# A nanobody against the strands of a beta/gamma crystallin

A site made mostly of β-strands poses a double chemical problem. Its exposed backbone groups need hydrogen-bond partners at just the right spacing, while its side chains, here a mix of aromatic rings, aliphatic groups and positive charges, each need a suitable neighbour. The target is a beta/gamma crystallin from Micromonospora, possibly one domain of the protein, and the binder is a nanobody of 122 residues.

Target sequence: MAKNVQDRRGGWRRAKIVGLLAAAATVGTLASATPAFASTGTTTVCSKGNYGSQLVFVNRGGFATFVMPPGKCTSVHFGKYRSERVDVYGYNGAKVFLGYAYINDWKRSTFNTYGSIPGSPYFKLSVS

Starting nanobody: QVQLQESGGGLVQAGGSLRLSCAVSGSISSIQNMDWYRQAPGKQRELVASLTSGGRTNYADSVKGRFTITRDNAKNTVYLQMNSLKPEDTAVYYCHAVAQGRGDDYIVKAYWGQGTQVTVSS

All the structures and binding effects here come from computational prediction, not from experiment. Residues are numbered sequentially along each chain, without an antibody numbering scheme. Every mutation is in the nanobody, and each mutant is compared with the working design, the best one up to that point.

At the start, CDR3 lies along the target's Y122 to L125, with its Y106 and V108 making backbone hydrogen bonds to that strand. On another target strand, F97 meets N33 of CDR1, and Y100 is hydrogen-bonded by Q32 of CDR1, S53 of CDR2 and Y106 of CDR3.

## CDR3 along the target strand

We begin with I107→R, and predicted affinity is much lower. The isoleucine packs against the target's K124, whereas the arginine mutant has no reliable pose. A lysine's hydrocarbon stem is a good partner for a nonpolar side chain, and setting a second positive charge beside it is probably unfavourable.

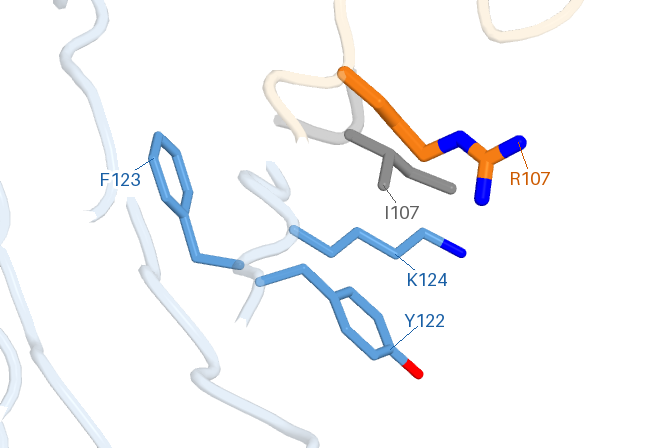
I107→R, overlaid on the earlier pose near the target's Y122, F123 and K124, with the old side chain gray, the new one orange and target residues blue. The close-ups each come from a single predicted structure, whose polar contacts are dashed; the text counts only contacts that most of the models share.

Next door, V108→G also lowers predicted affinity sharply. The valine both packs against the target's F123 and pairs with its backbone, and with glycine the complex cannot be placed with confidence. Glycine could still form the hydrogen bond, but it offers the ring no side chain and probably loosens the strand.

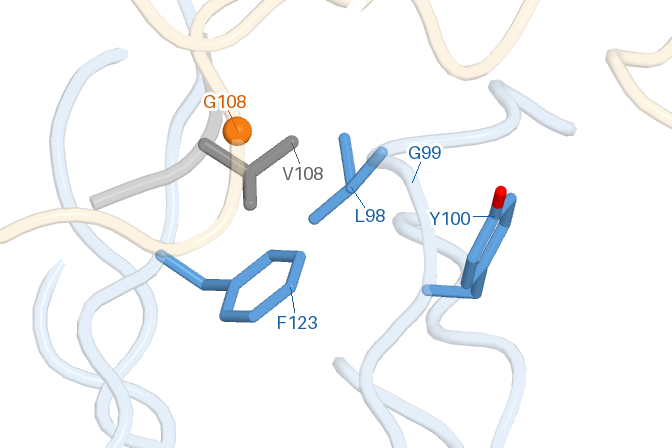
V108→G, overlaid on the earlier pose, with the target's L98, G99, Y100 and F123.

With D105→E, predicted affinity is higher. The aspartate packs against the target's K124 and forms a salt bridge with it, and the glutamate keeps only the salt bridge. Its extra methylene may let the charges meet more comfortably, though the contacts alone do not explain the gain. E105 joins the working design.

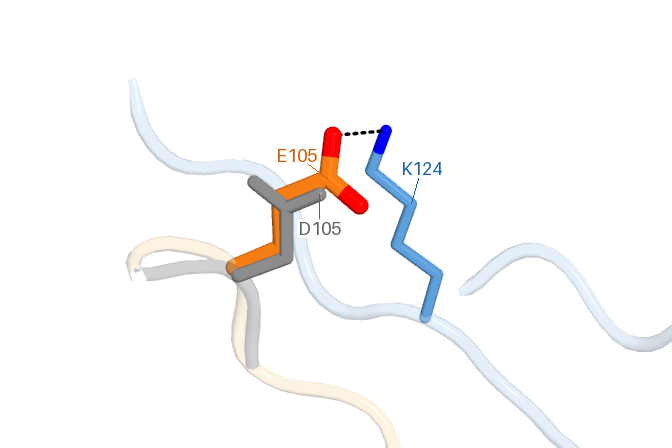
D105→E beside the target's K124.

K109→L gives a much lower predicted affinity. The lysine rests against the target's Y122, and the leucine mutant finds no convincing binding mode. Hydrophobicity alone evidently does not suffice, perhaps because the ring prefers a long, flexible chain or a nearby positive charge.

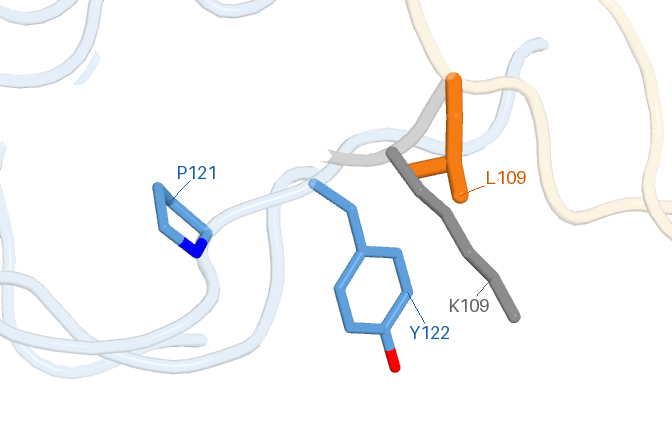
K109→L with the target's P121 and Y122.

Predicted affinity is lower for E105→V. The salt bridge to the target's K124 disappears, and the valine only grazes the target's L125. The nanobody's Y106 also loses its hydrogen bond to the target's Y100 backbone and its packing on A101 and F123. An acid at 105 seems to help seat this whole stretch of the loop.

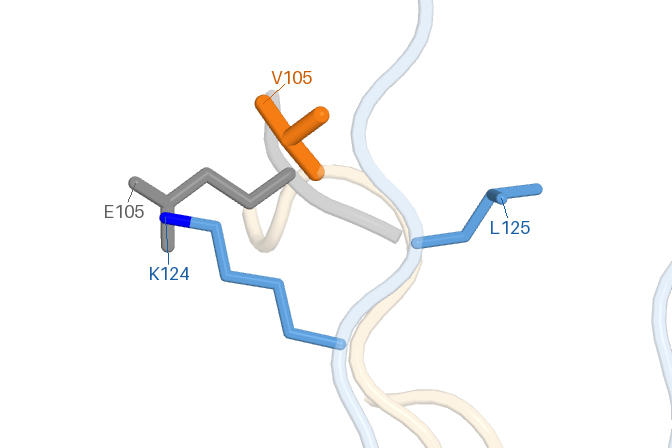
E105→V with the target's K124 and L125.

## The loops around the target's F97 and Y100

In CDR1, N33→Q raises predicted affinity. Both amides pack against the target's F97, so no new contact accounts for the change, although the longer glutamine may lie better against the ring. Q33 is carried forward alongside E105.

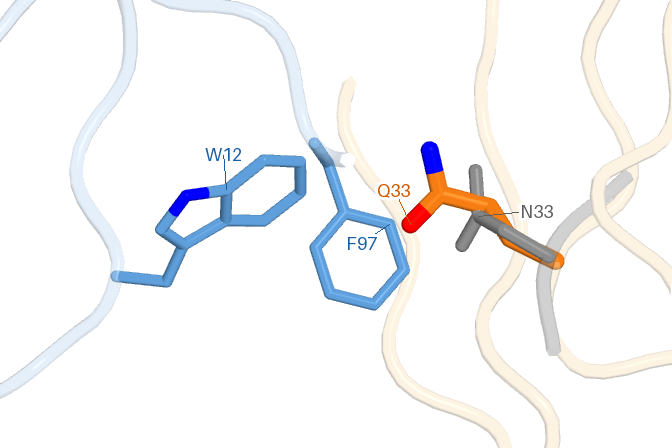
N33→Q near the target's W12 and F97, with the old binder overlaid on the new pose.

At the base of CDR3, V98→P leaves predicted affinity far lower. The nanobody's valine packs on the target's F97, but the proline mutant yields no trustworthy pose. Proline removes a backbone NH and restricts the chain, which the loop, with its present sequence, may not accommodate.

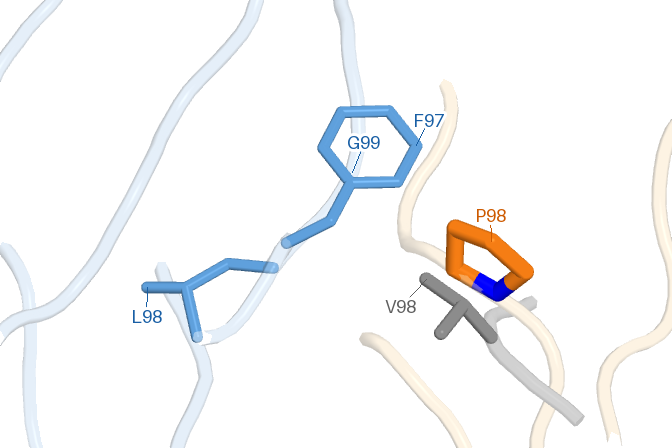
V98→P with the target's F97, L98 and G99.

N58→W in CDR2 leaves predicted affinity essentially unchanged. The pose shifts, but neither asparagine nor tryptophan holds a consistent contact with the target. A large ring presumably earns little without a surface to cover, and the working design keeps N58.

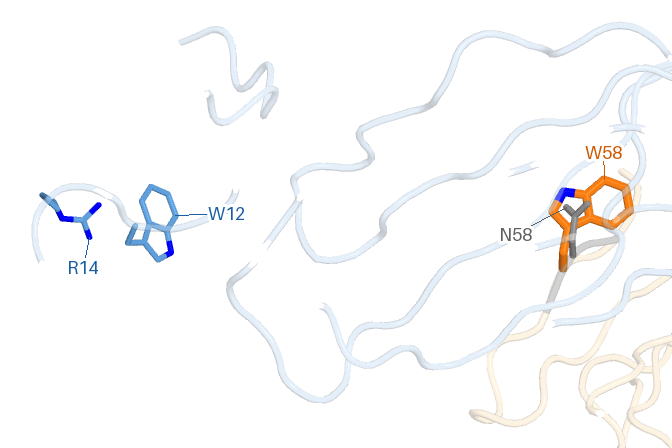
N58→W with the target's W12 and R14.

Back in CDR3, I107→A brings a much lower predicted affinity. Alanine still touches the target's K124, yet the salt bridge from the nanobody's E105 is lost, as are the hydrogen bonds from its S53 and Y106 to the target's Y100. Taken with the arginine mutant, this suggests that the position needs nonpolar bulk, possibly to steady the lysine and the loop around it.

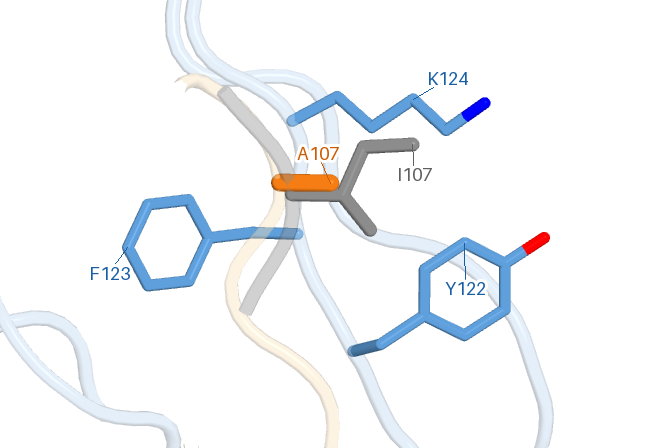
I107→A with the target's Y122, F123 and K124.

For S53→R in CDR2, predicted affinity is again far lower. The serine hydrogen-bonds to the target's Y100, which the arginine merely brushes. CDR3 suffers too: E105 loses its salt bridge, and Y106 loses its hold on the target's Y100 backbone and A101. Such widespread losses suggest that the long, charged side chain disturbs how the nanobody sits.

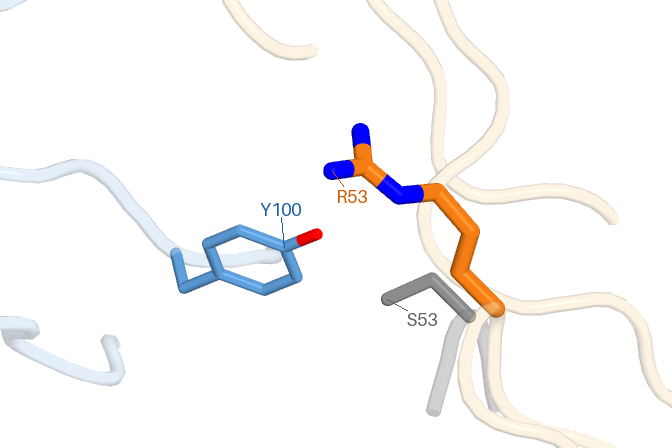
S53→R beside the target's Y100.

## CDR3 and the surrounding face

The nanobody's G101→L, within CDR3, gives a higher predicted affinity. Neither residue makes a lasting contact with the target, so the contacts offer no explanation. Replacing glycine narrows the backbone's options and might favour a loop shape suited to binding. The working design now carries Q33, L101 and E105.

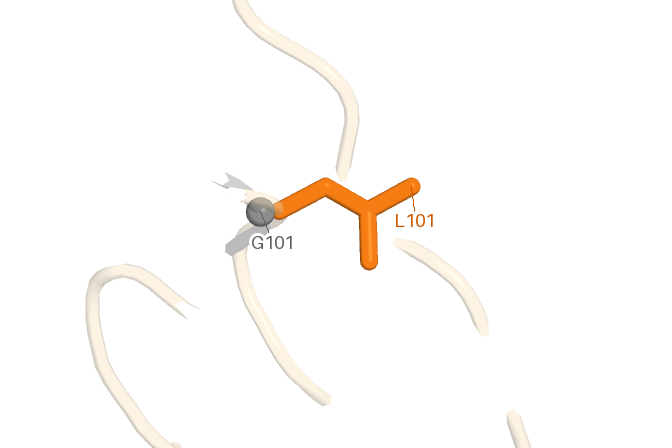
G101→L, with no target residue close enough to be drawn.

Predicted affinity stays about level with Q33→R. Arginine packs on the target's F97 as glutamine does, and the nanobody's V98 gains packing on the same ring. The position seems to accept either long polar side chain, with no evident reward for the charge, so Q33 stays.

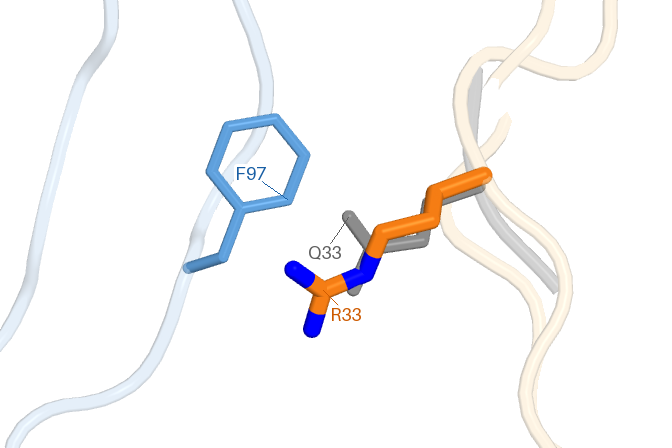
Q33→R beside the target's F97.

V108→F lowers predicted affinity. The phenylalanine keeps the valine's backbone bond and packing with the target's F123 and also reaches Y100 and A101, but the pose shifts. In the framework, Y37 gains contacts with the target's V96 and F97, and Q44 with its G93. Against that, the E105 salt bridge goes, along with the bonds from S53 and Y106 to the target's Y100. With glycine apparently too small, phenylalanine looks too large to leave its neighbours in place.

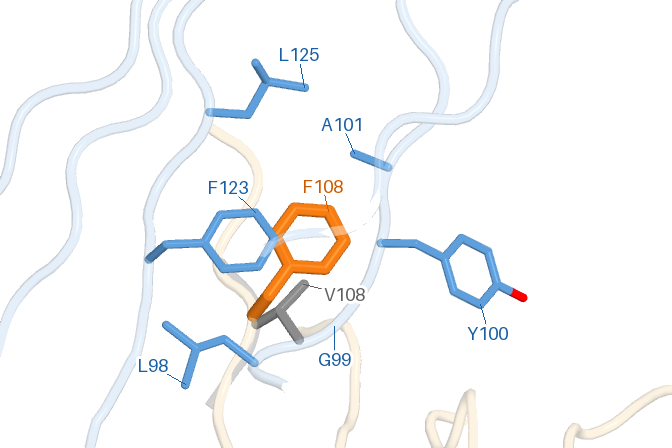
V108→F among the target's L98, G99, Y100, A101, F123 and L125.

With Y106→R, predicted affinity is lower as well. Arginine retains the backbone bond and packing with the target's L125, but not the tyrosine's packing on A101 and F123 or its hydrogen bond to the Y100 backbone. The nanobody's E105 also loses its salt bridge. The tyrosine appears to tie two target strands together through its ring and hydroxyl, a job that a flexible cation does poorly.

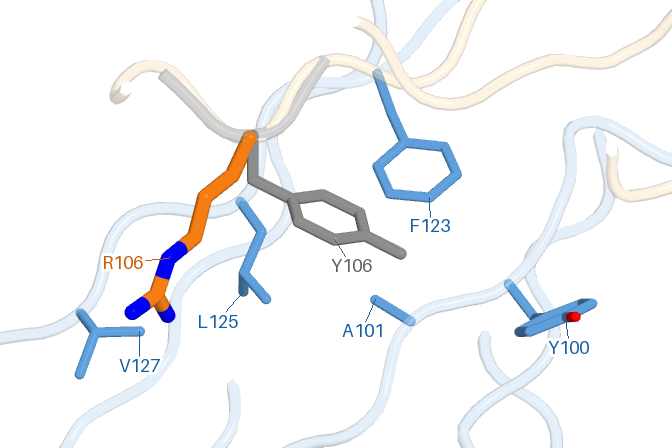
Y106→R with the target's Y100, A101, F123, L125 and V127.

Made on the current working design, V98→P gives a higher predicted affinity. The valine here only skims the target's F97, L98 and G99, whereas proline packs against all three. The nanobody's Y37 gains packing on the target's V96 and a hydrogen bond to the F97 backbone, and its Q44 meets the target's G93. S53 loses its bond to the target's Y100, but the E105 salt bridge survives, unlike in the phenylalanine mutant, and P98 is kept.

This mutant differs from the earlier proline mutant only in having leucine instead of glycine at nanobody position 101. The proline's effect therefore seems to depend on the rest of the loop, perhaps because L101 favours a conformation that can take it.

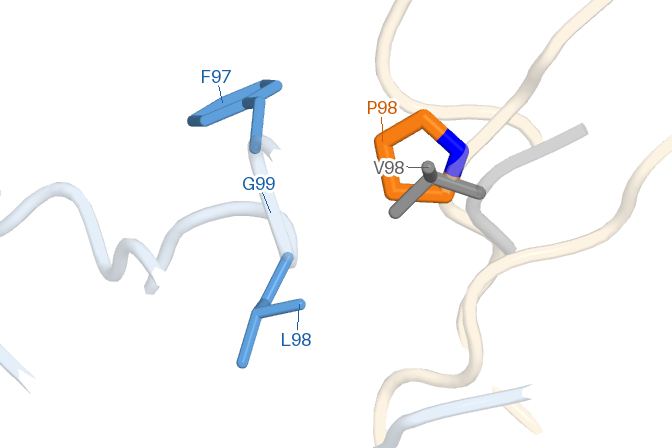
V98→P with the target's F97, L98 and G99.

## What the interface asks of a binder

The best design overall is N33→Q + V98→P + G101→L + D105→E, with a confidently modelled interface and a much higher predicted affinity than the starting nanobody.

Final nanobody: QVQLQESGGGLVQAGGSLRLSCAVSGSISSIQQMDWYRQAPGKQRELVASLTSGGRTNYADSVKGRFTITRDNAKNTVYLQMNSLKPEDTAVYYCHAPAQLRGDEYIVKAYWGQGTQVTVSS

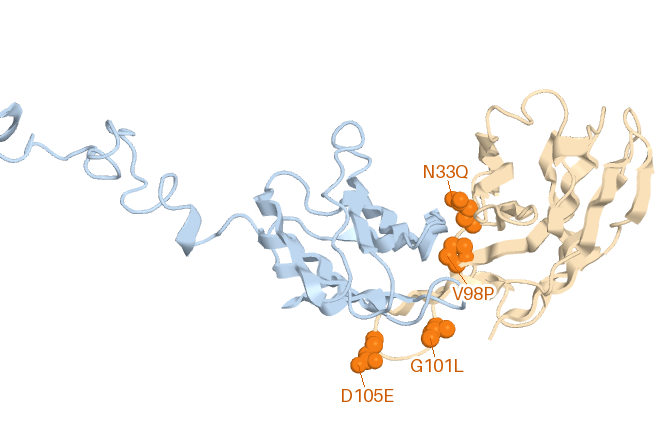
The whole final complex, with the target pale blue, the nanobody pale orange and the side chains that differ from the start shown as orange spheres.

Above all, the predictions favour a CDR3 that runs along the target's P121 to L125, held by backbone hydrogen bonds from Y106, V108 and A110. The target's K124 wants an acid at nanobody position 105, preferably glutamate, and a bulky nonpolar neighbour such as I107. Tyrosine suits 106, where it spans two target strands. A medium-sized valine suits 108 against the target's F123, and lysine suits 109 against its Y122.

The second patch centres on the target's F97. It favours a long polar side chain at nanobody position 33 and proline at 98, the latter only when accompanied by L101 in the designs tried. The nanobody's Q32, Y37, Q44, H96 and W112 extend the interface, though none was mutated. Its S53 can give up the hydrogen bond to the target's Y100, and tryptophan at 58 adds nothing evident.

The predictions argue against arginine at nanobody positions 53, 106 or 107, against shrinking 107 or 108, against a large ring at 108, and against swapping the charges at 105 or 109 for branched hydrocarbons. They favour extra contacts when these leave the CDR3 strand and its salt bridge intact.